# Substitutions in an antibody Fv against a clostridial anti-sigma F factor antagonist

The starting design is an antibody Fv that sits across the strands and loops of the anti-sigma F factor antagonist from Clostridia, reaching a helix at one edge.

Target: MRHERLRDAVVVYLQGELDHHCAQGVRREMDALIEDRRVKTLIIDMEDMAFMDSSGIGVILGRYRALRERGGRVQVRRMNRQVRRVFNLSGMGQIIEVIDG

Starting design: VH: QVQLVQSGAEVKKPGASVKVSCKASGYTGTNNYMHWVRQAPGQGLEWMGRIQSDDGETKYAPRLQDRVTMTRDTSTSTVYMELSSLRSEDTAVYYCARLRDRPDSPEAVWGQGTTVTVSS VL: DVVMTQSPLSLPVTLGQPASISCKSSQSYPEVESLLDINWFQQRPGQSPRRLIYKADGRDSGVPDRFSGSGSGTDFTLKISRVEAEDVGVYYCMQLRNEIDTFGQGTRLEIK

This is the structural model for those sequences.
Amino acid sequence: MRHERLRDAVVVYLQGELDHHCAQGVRREMDALIEDRRVKTLIIDMEDMAFMDSSGIGVILGRYRALRERGGRVQVRRMNRQVRRVFNLSGMGQIIEVIDG
Amino acid sequence: QVQLVQSGAEVKKPGASVKVSCKASGYTGTNNYMHWVRQAPGQGLEWMGRIQSDDGETKYAPRLQDRVTMTRDTSTSTVYMELSSLRSEDTAVYYCARLRDRPDSPEAVWGQGTTVTVSS
Amino acid sequence: DVVMTQSPLSLPVTLGQPASISCKSSQSYPEVESLLDINWFQQRPGQSPRRLIYKADGRDSGVPDRFSGSGSGTDFTLKISRVEAEDVGVYYCMQLRNEIDTFGQGTRLEIK
Repeated sequence: MRHERLRDAVVVYLQGELDHHCAQGVRREMDALIEDRRVKTLIIDMEDMAFMDSSGIGVILGRYRALRERGGRVQVRRMNRQVRRVFNLSGMGQIIEVIDG
Repeated sequence: QVQLVQSGAEVKKPGASVKVSCKASGYTGTNNYMHWVRQAPGQGLEWMGRIQSDDGETKYAPRLQDRVTMTRDTSTSTVYMELSSLRSEDTAVYYCARLRDRPDSPEAVWGQGTTVTVSS
Repeated sequence: DVVMTQSPLSLPVTLGQPASISCKSSQSYPEVESLLDINWFQQRPGQSPRRLIYKADGRDSGVPDRFSGSGSGTDFTLKISRVEAEDVGVYYCMQLRNEIDTFGQGTRLEIK
């Protein structure tokens, strides 16, 4: 999973699919990145993602809860139509900010 | 190396439509936005919209959304921009562009441009 | 709608001297988000545009290190530390916001 530091944020670049087969690995990589307590924002870039299911929602939500506990936040960007539909049906748009661009 | 090759110049009358193609070569199969930008003679760059190549989802500049349609053909790695109800003000060079900002693969590739001339 | 305002619109520069181009956004964004959005392009006469800078300060592949970008919030700057003859052209900033891209008006750089 590619990533970069941008001030007090980490941007992660997902690709392919985020489903029950790879969710645990993605969770572990994201957890390693946010263990740095200087990280206030996790930005998840989904431009290269083709597919996400409920396991992916769980990964995002778990990181949201972890960062929220210390005053941090999660943001997502560049979802395709399928990923956006899953995201919206889950209700995450009410708690996870979408930053387009 | 990704290259974007556009279709040739077009001369159209007011009220007609034009469809410009943009074929990607050297493409590695990633799902990406393709942007369309135009430039009238002596003027700056104007963003027209973008299409996501994997699912065909589009976003258009509000000023053009009633006249512009973008489509793609995944089998040929080609995107299309169609502008209808042409006016003389639509005379411009039309560019496609792929603008990626990923740290491991930052790509900014522009097509060569397609001149569209609208005259009576 | 976001408006990107460039200054100056015309920039005559002596070879070997520095140049600076300003781009101001009509809307303020949180610092991190504003950095994600800003690109700078060069268009030489008769050519397609070429990206110089992405994410406000990242140089694109093959761009000489005399080009640098900076800024945050509403104010962004492109600098050329020593202008060369090949730098003649028009420079555009662009902001990718709300899935709608907006270009500045352009700054024409010329050699005195």

Numbering runs sequentially along each chain. Heavy-chain CDR-H2 meets target N80 and R81, while CDR-H3 covers target Y13 and forms salt bridges with R2, D48, R77 and R78. Light-chain CDR-L1 lies over target L6, R7 and A9.

All structures here are predictions, and every change in binding is computed from them rather than measured. Each round starts from the current lead, the best design so far, and is compared with it.

## Round 1: light-chain L35→I

Light-chain L35, in CDR-L1, rests against target L6 and R7. With isoleucine in its place, computed binding goes up sharply, and the variant becomes the current lead.

I35 keeps both contacts, and light-chain V32 now also touches target R7. Moving the branch nearer the backbone probably lets the loop settle more snugly on this patch.

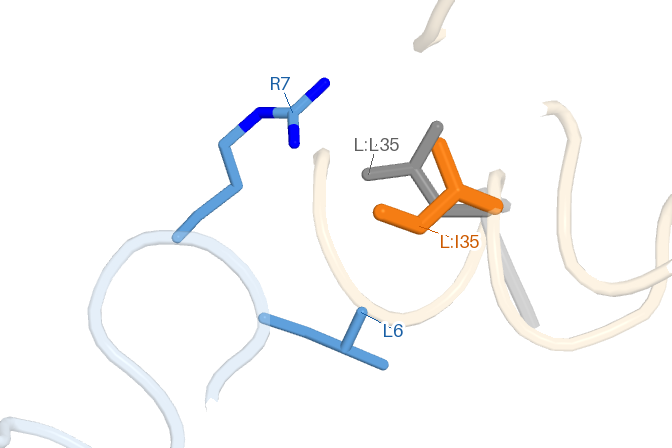
Light-chain L35→I beside target L6 and R7, with the old side chain gray, the new one orange and target residues blue. Throughout, dashed lines are the polar contacts of just the one model drawn; the text goes by what most predictions agree on, which may be fewer bonds.

## Round 2: heavy-chain R102→E + light-chain N98→Q

Heavy-chain R102, in CDR-H3, lies on target Y13 and pairs with D48, while light-chain N98, in CDR-L3, grazes target D100 and G101. Changing them to glutamate and glutamine sends computed binding far down.

The variant cannot be placed reliably on the target. An acid facing target D48 is a plausible cause, though the two substitutions cannot be separated.

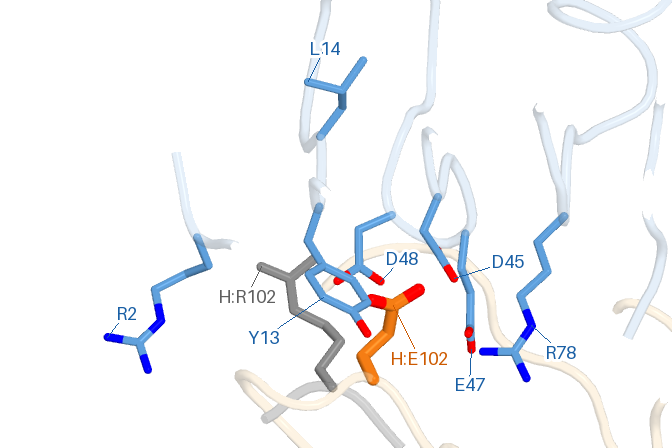
Heavy-chain R102→E, overlaid on the earlier pose, near target Y13, E47 and D48.

## Round 3: heavy-chain D55→Q

In CDR-H2, heavy-chain D55 makes backbone hydrogen bonds with target R81. Computed binding goes down when it becomes glutamine.

Q55 leans on target N80 and R81 without those bonds, and light-chain L36 loses contact with target R77. The short aspartate seems better suited to meeting the backbone here.

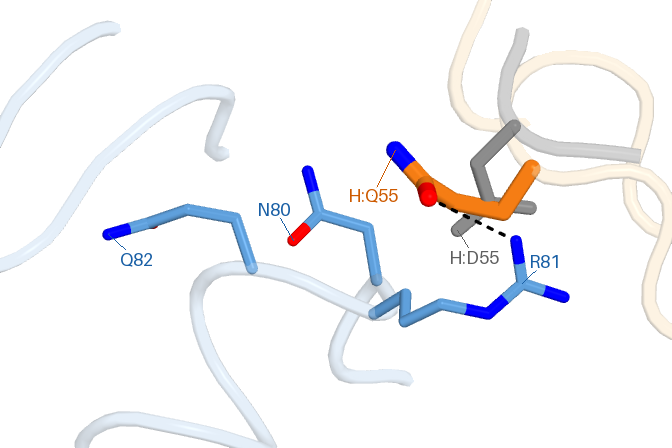
Heavy-chain D55→Q with target N80, R81 and Q82.

## Round 4: light-chain V32→I

Light-chain V32 touches target L6, R7 and A9, and isoleucine enlarges it by one carbon. Computed binding goes down.

I32 has the same partners, and heavy-chain N31 gains contact with target E47 and D48. These contacts do not explain the loss, although the space may simply fit valine better.

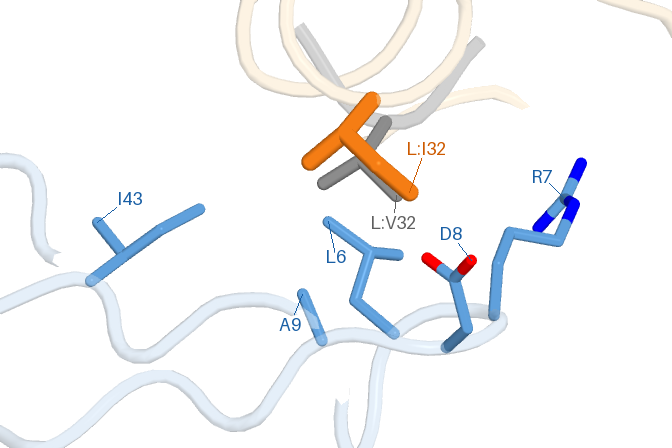
Light-chain V32→I among target L6, R7, A9 and I43.

## Round 5: heavy-chain E57→I

Isoleucine replaces heavy-chain E57, a CDR-H2 residue that forms a salt bridge with target R84. The result is a drop in computed binding.

I57 rests on target R81 instead, and heavy-chain N31 picks up target E47. The added packing apparently does not make up for the lost charge pair.

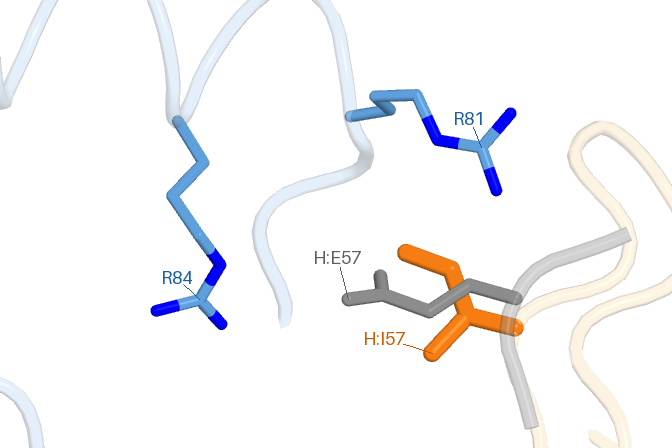
Heavy-chain E57→I near target R81 and R84.

## Round 6: light-chain E31→N + light-chain N98→Q

Light-chain E31 lies along target R7 and pairs with its charge, while light-chain N98 brushes target D100 and G101. With asparagine and glutamine respectively, computed binding goes down steeply.

No dependable pose emerges. Losing the R7 salt bridge may matter, but N98→Q has now appeared in two large losses and could contribute as well.

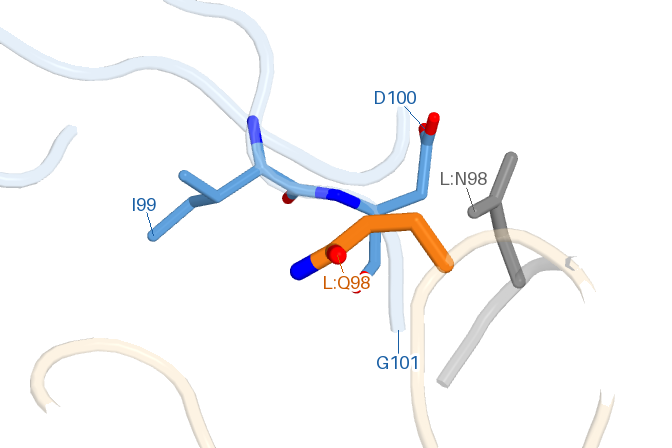
Light-chain N98→Q, overlaid on the earlier pose, beside target I99, D100 and G101.

## Round 7: heavy-chain E57→K + light-chain E99→Y

Heavy-chain E57, the partner of target R84, becomes lysine, and light-chain E99, a CDR-L3 acid close to target D100, becomes tyrosine. Computed binding falls a long way.

K57 puts a positive charge beside R84, and Y99 finds no consistent contact. Turning attraction into repulsion would fit round 5, though the tyrosine may share the cost.

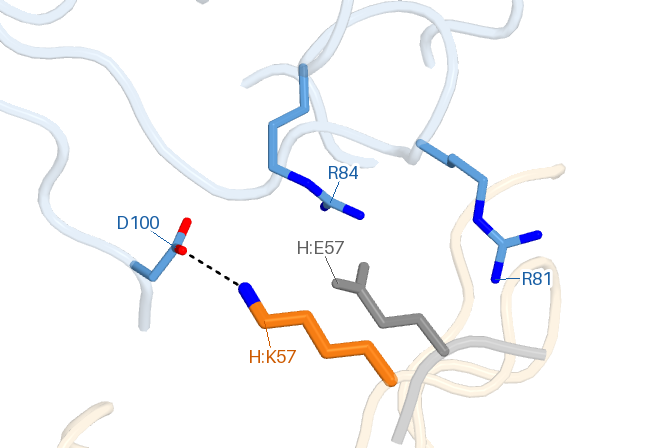
Heavy-chain E57→K with target R81, R84 and D100.

## Round 8: heavy-chain D55→W

Tryptophan takes the place of heavy-chain D55, which hydrogen-bonds to the backbone of target R81. Computed binding goes down heavily.

The complex is too uncertain for its contacts to be read. As with glutamine, the close backbone interaction is probably lost, and the bulky ring may also crowd the site.

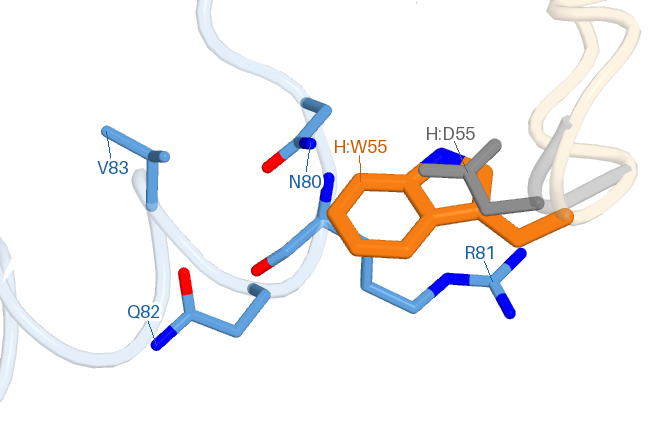
Heavy-chain D55→W, overlaid on the earlier pose, against target N80 through V83.

## Round 9: light-chain R97→N

Light-chain R97, in CDR-L3, only skims target I99, D100 and G101. Swapping it for asparagine brings a large fall in computed binding.

The prediction settles on no trustworthy pose, which such faint contacts do not explain. The arginine might support the antibody's own loop structure.

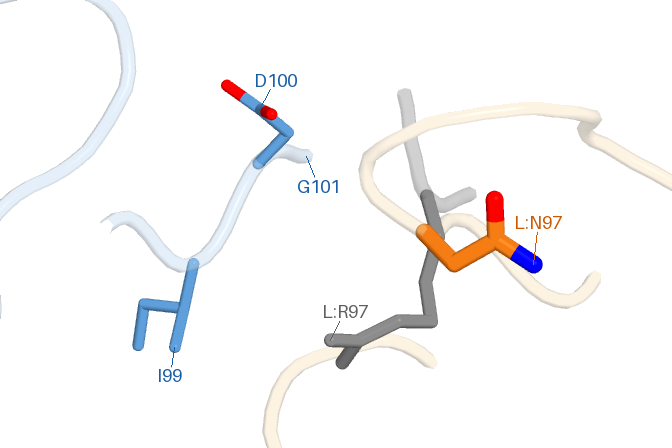
Light-chain R97→N, overlaid on the earlier pose, near target I99, D100 and G101.

## Round 10: heavy-chain R102→D

Heavy-chain R102, which contacts target Y13 and bridges to D48, changes to aspartate. Computed binding goes down.

D102 pairs with target R2 instead. Heavy-chain N31 gains contact with target D48, but heavy-chain R100 now sits near the like charge of R2. The new salt bridge seems a poor trade for arginine's combination of packing and charge pairing.

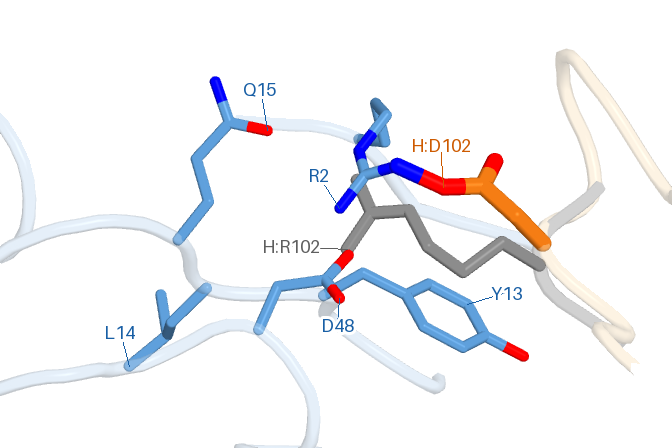
Heavy-chain R102→D with target R2, Y13 and D48.

## Round 11: light-chain P30→S + light-chain D57→E

Light-chain P30, in CDR-L1, scarcely reaches target R73, and light-chain D57, in CDR-L2, scarcely reaches target R7. They become serine and glutamate. Computed binding goes up, and both substitutions join I35 in the current lead.

S30 remains marginal, while light-chain E57 forms a salt bridge with R7. Glutamate's extra reach is a likely explanation, but neither substitution is tested alone.

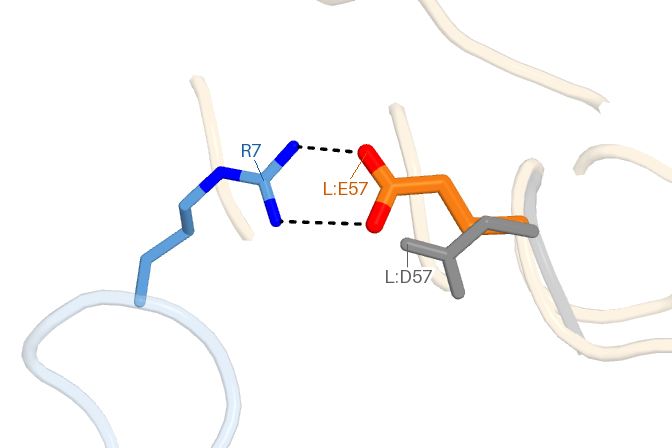
Light-chain D57→E beside target R7.

## Round 12: light-chain E31→F

Phenylalanine replaces light-chain E31, which both lies against target R7 and forms a salt bridge with it. This takes computed binding down.

The ring hardly meets R7. That arginine appears to favor an acid here even with light-chain E57 also engaging it.

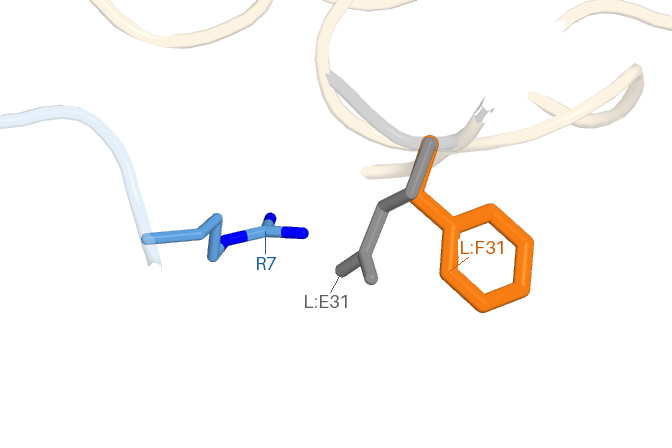
Light-chain E31→F next to target R7.

## Round 13: heavy-chain G56→S

Heavy-chain G56, in CDR-H2, is just within reach of target R81. When it becomes serine, computed binding goes down.

S56 presses against R81, and light-chain E33 gains a hydrogen bond to target Q75, so the contacts give no clear reason. The loop may need glycine's backbone freedom.

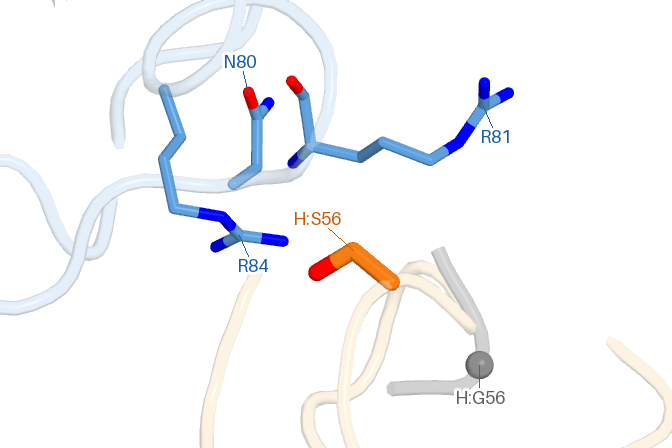
Heavy-chain G56→S near target N80, R81 and R84, with the old binder overlaid on the new pose.

## Round 14: heavy-chain Q52→R

Heavy-chain Q52, also in CDR-H2, rests on target N80. Computed binding goes up with arginine, which is carried into the current lead.

R52 keeps the N80 contact, lies against target E47, and hydrogen-bonds to the backbones of target E47 and R78. Heavy-chain N32 also gains a bond to the E47 backbone, and heavy-chain E57 now touches target R81. Arginine's length and multiple donors probably let it tie two target loops to the antibody.

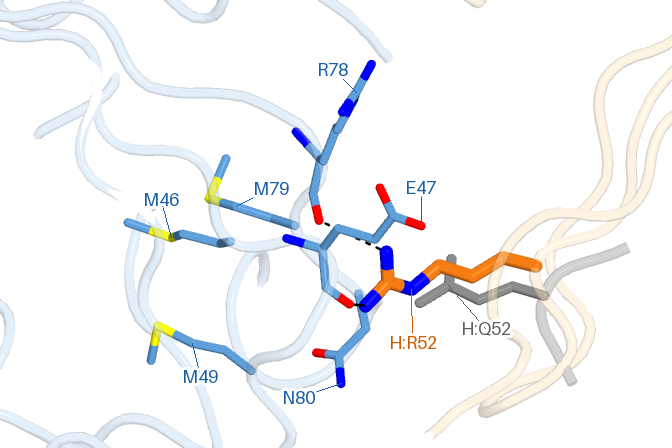
Heavy-chain Q52→R among target E47, R78 and N80.

## Round 15: heavy-chain R100→S + heavy-chain R102→L

In CDR-H3, heavy-chain R100 pairs with target E47 and D48, and heavy-chain R102 engages target Y13 and D48. Serine and leucine in their places drive computed binding far down.

The pose shifts: S100 grazes target E69, L102 meets target R70, and heavy-chain D104 loses its salt bridge to target R2. Removing both positive charges likely releases the loop from the acidic patch.

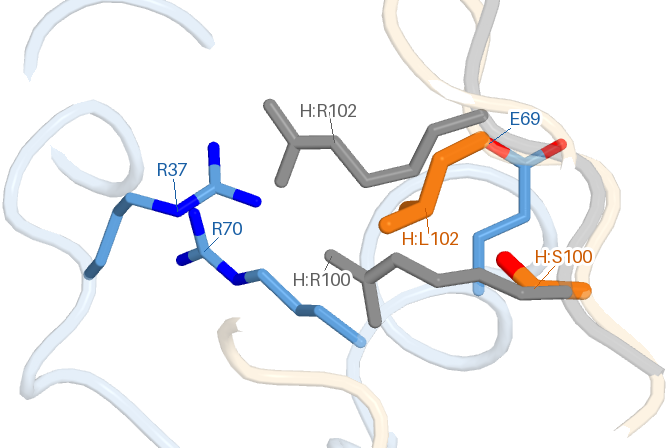
Heavy-chain R100→S + R102→L with target R37, E69 and R70, the old binder overlaid on the new pose.

## Round 16: heavy-chain R100→H

Heavy-chain R100, with its salt bridges to target E47 and D48, becomes histidine. Computed binding is essentially unchanged, and the current lead stays.

H100 makes no persistent target contact, but heavy-chain R102 now touches target R2 and light-chain D37 pairs with target R78. These gains may compensate, or R100 may be dispensable while R102 remains.

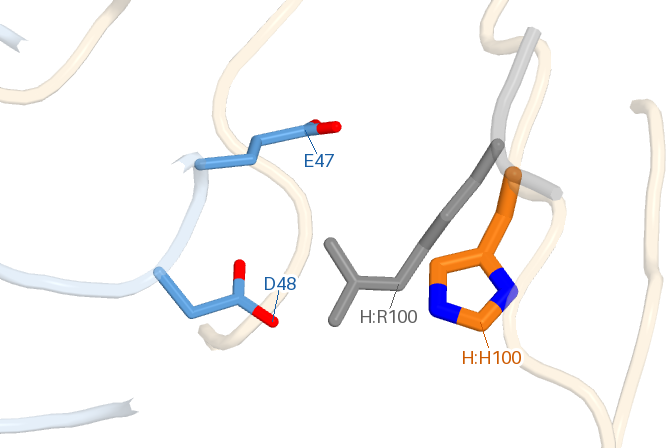
Heavy-chain R100→H beside target E47 and D48.

## The final design and what the target favors

The best design is the lead from round 14, carrying light-chain P30→S + L35→I + D57→E and heavy-chain Q52→R. Its computed binding is far above that of the start, and its interface is predicted with confidence.

Final design: VH: QVQLVQSGAEVKKPGASVKVSCKASGYTGTNNYMHWVRQAPGQGLEWMGRIRSDDGETKYAPRLQDRVTMTRDTSTSTVYMELSSLRSEDTAVYYCARLRDRPDSPEAVWGQGTTVTVSS VL: DVVMTQSPLSLPVTLGQPASISCKSSQSYSEVESILDINWFQQRPGQSPRRLIYKAEGRDSGVPDRFSGSGSGTDFTLKISRVEAEDVGVYYCMQLRNEIDTFGQGTRLEIK

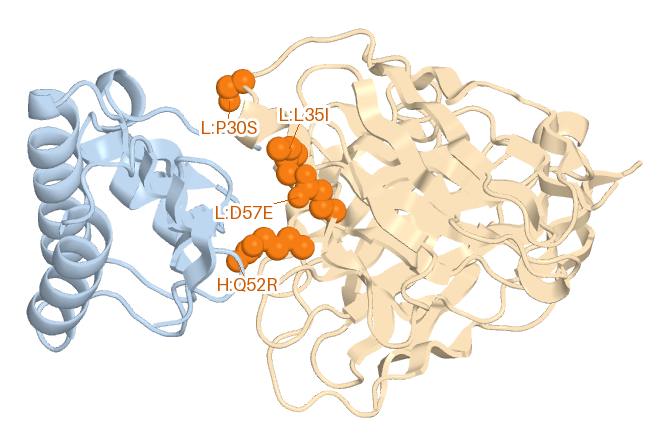
The final complex, with the target pale blue, the binder pale orange and the side chains that differ from the start as orange spheres.

At target L6, R7 and A9, the predictions favor closely fitted branched side chains: isoleucine at light-chain 35 and valine at light-chain 32. They also favor acids around R7, namely light-chain E31 and probably light-chain E57, which is tested only together with S30.

On the heavy chain, they favor R52 to reach the backbones of target E47 and R78, a short D55 at the backbone of target R81, glycine at 56, and E57 opposite target R84. Heavy-chain R102 suits target Y13 and D48, whereas heavy-chain position 100 tolerates histidine.

The changes to avoid, by these predictions, are reversing the charge at heavy-chain 102 or removing the acid at heavy-chain 57, enlarging heavy-chain 55 or 56, and dropping heavy-chain R100 and R102 together. Light-chain R97 is also best kept, since a residue with little target contact can still matter greatly to computed binding.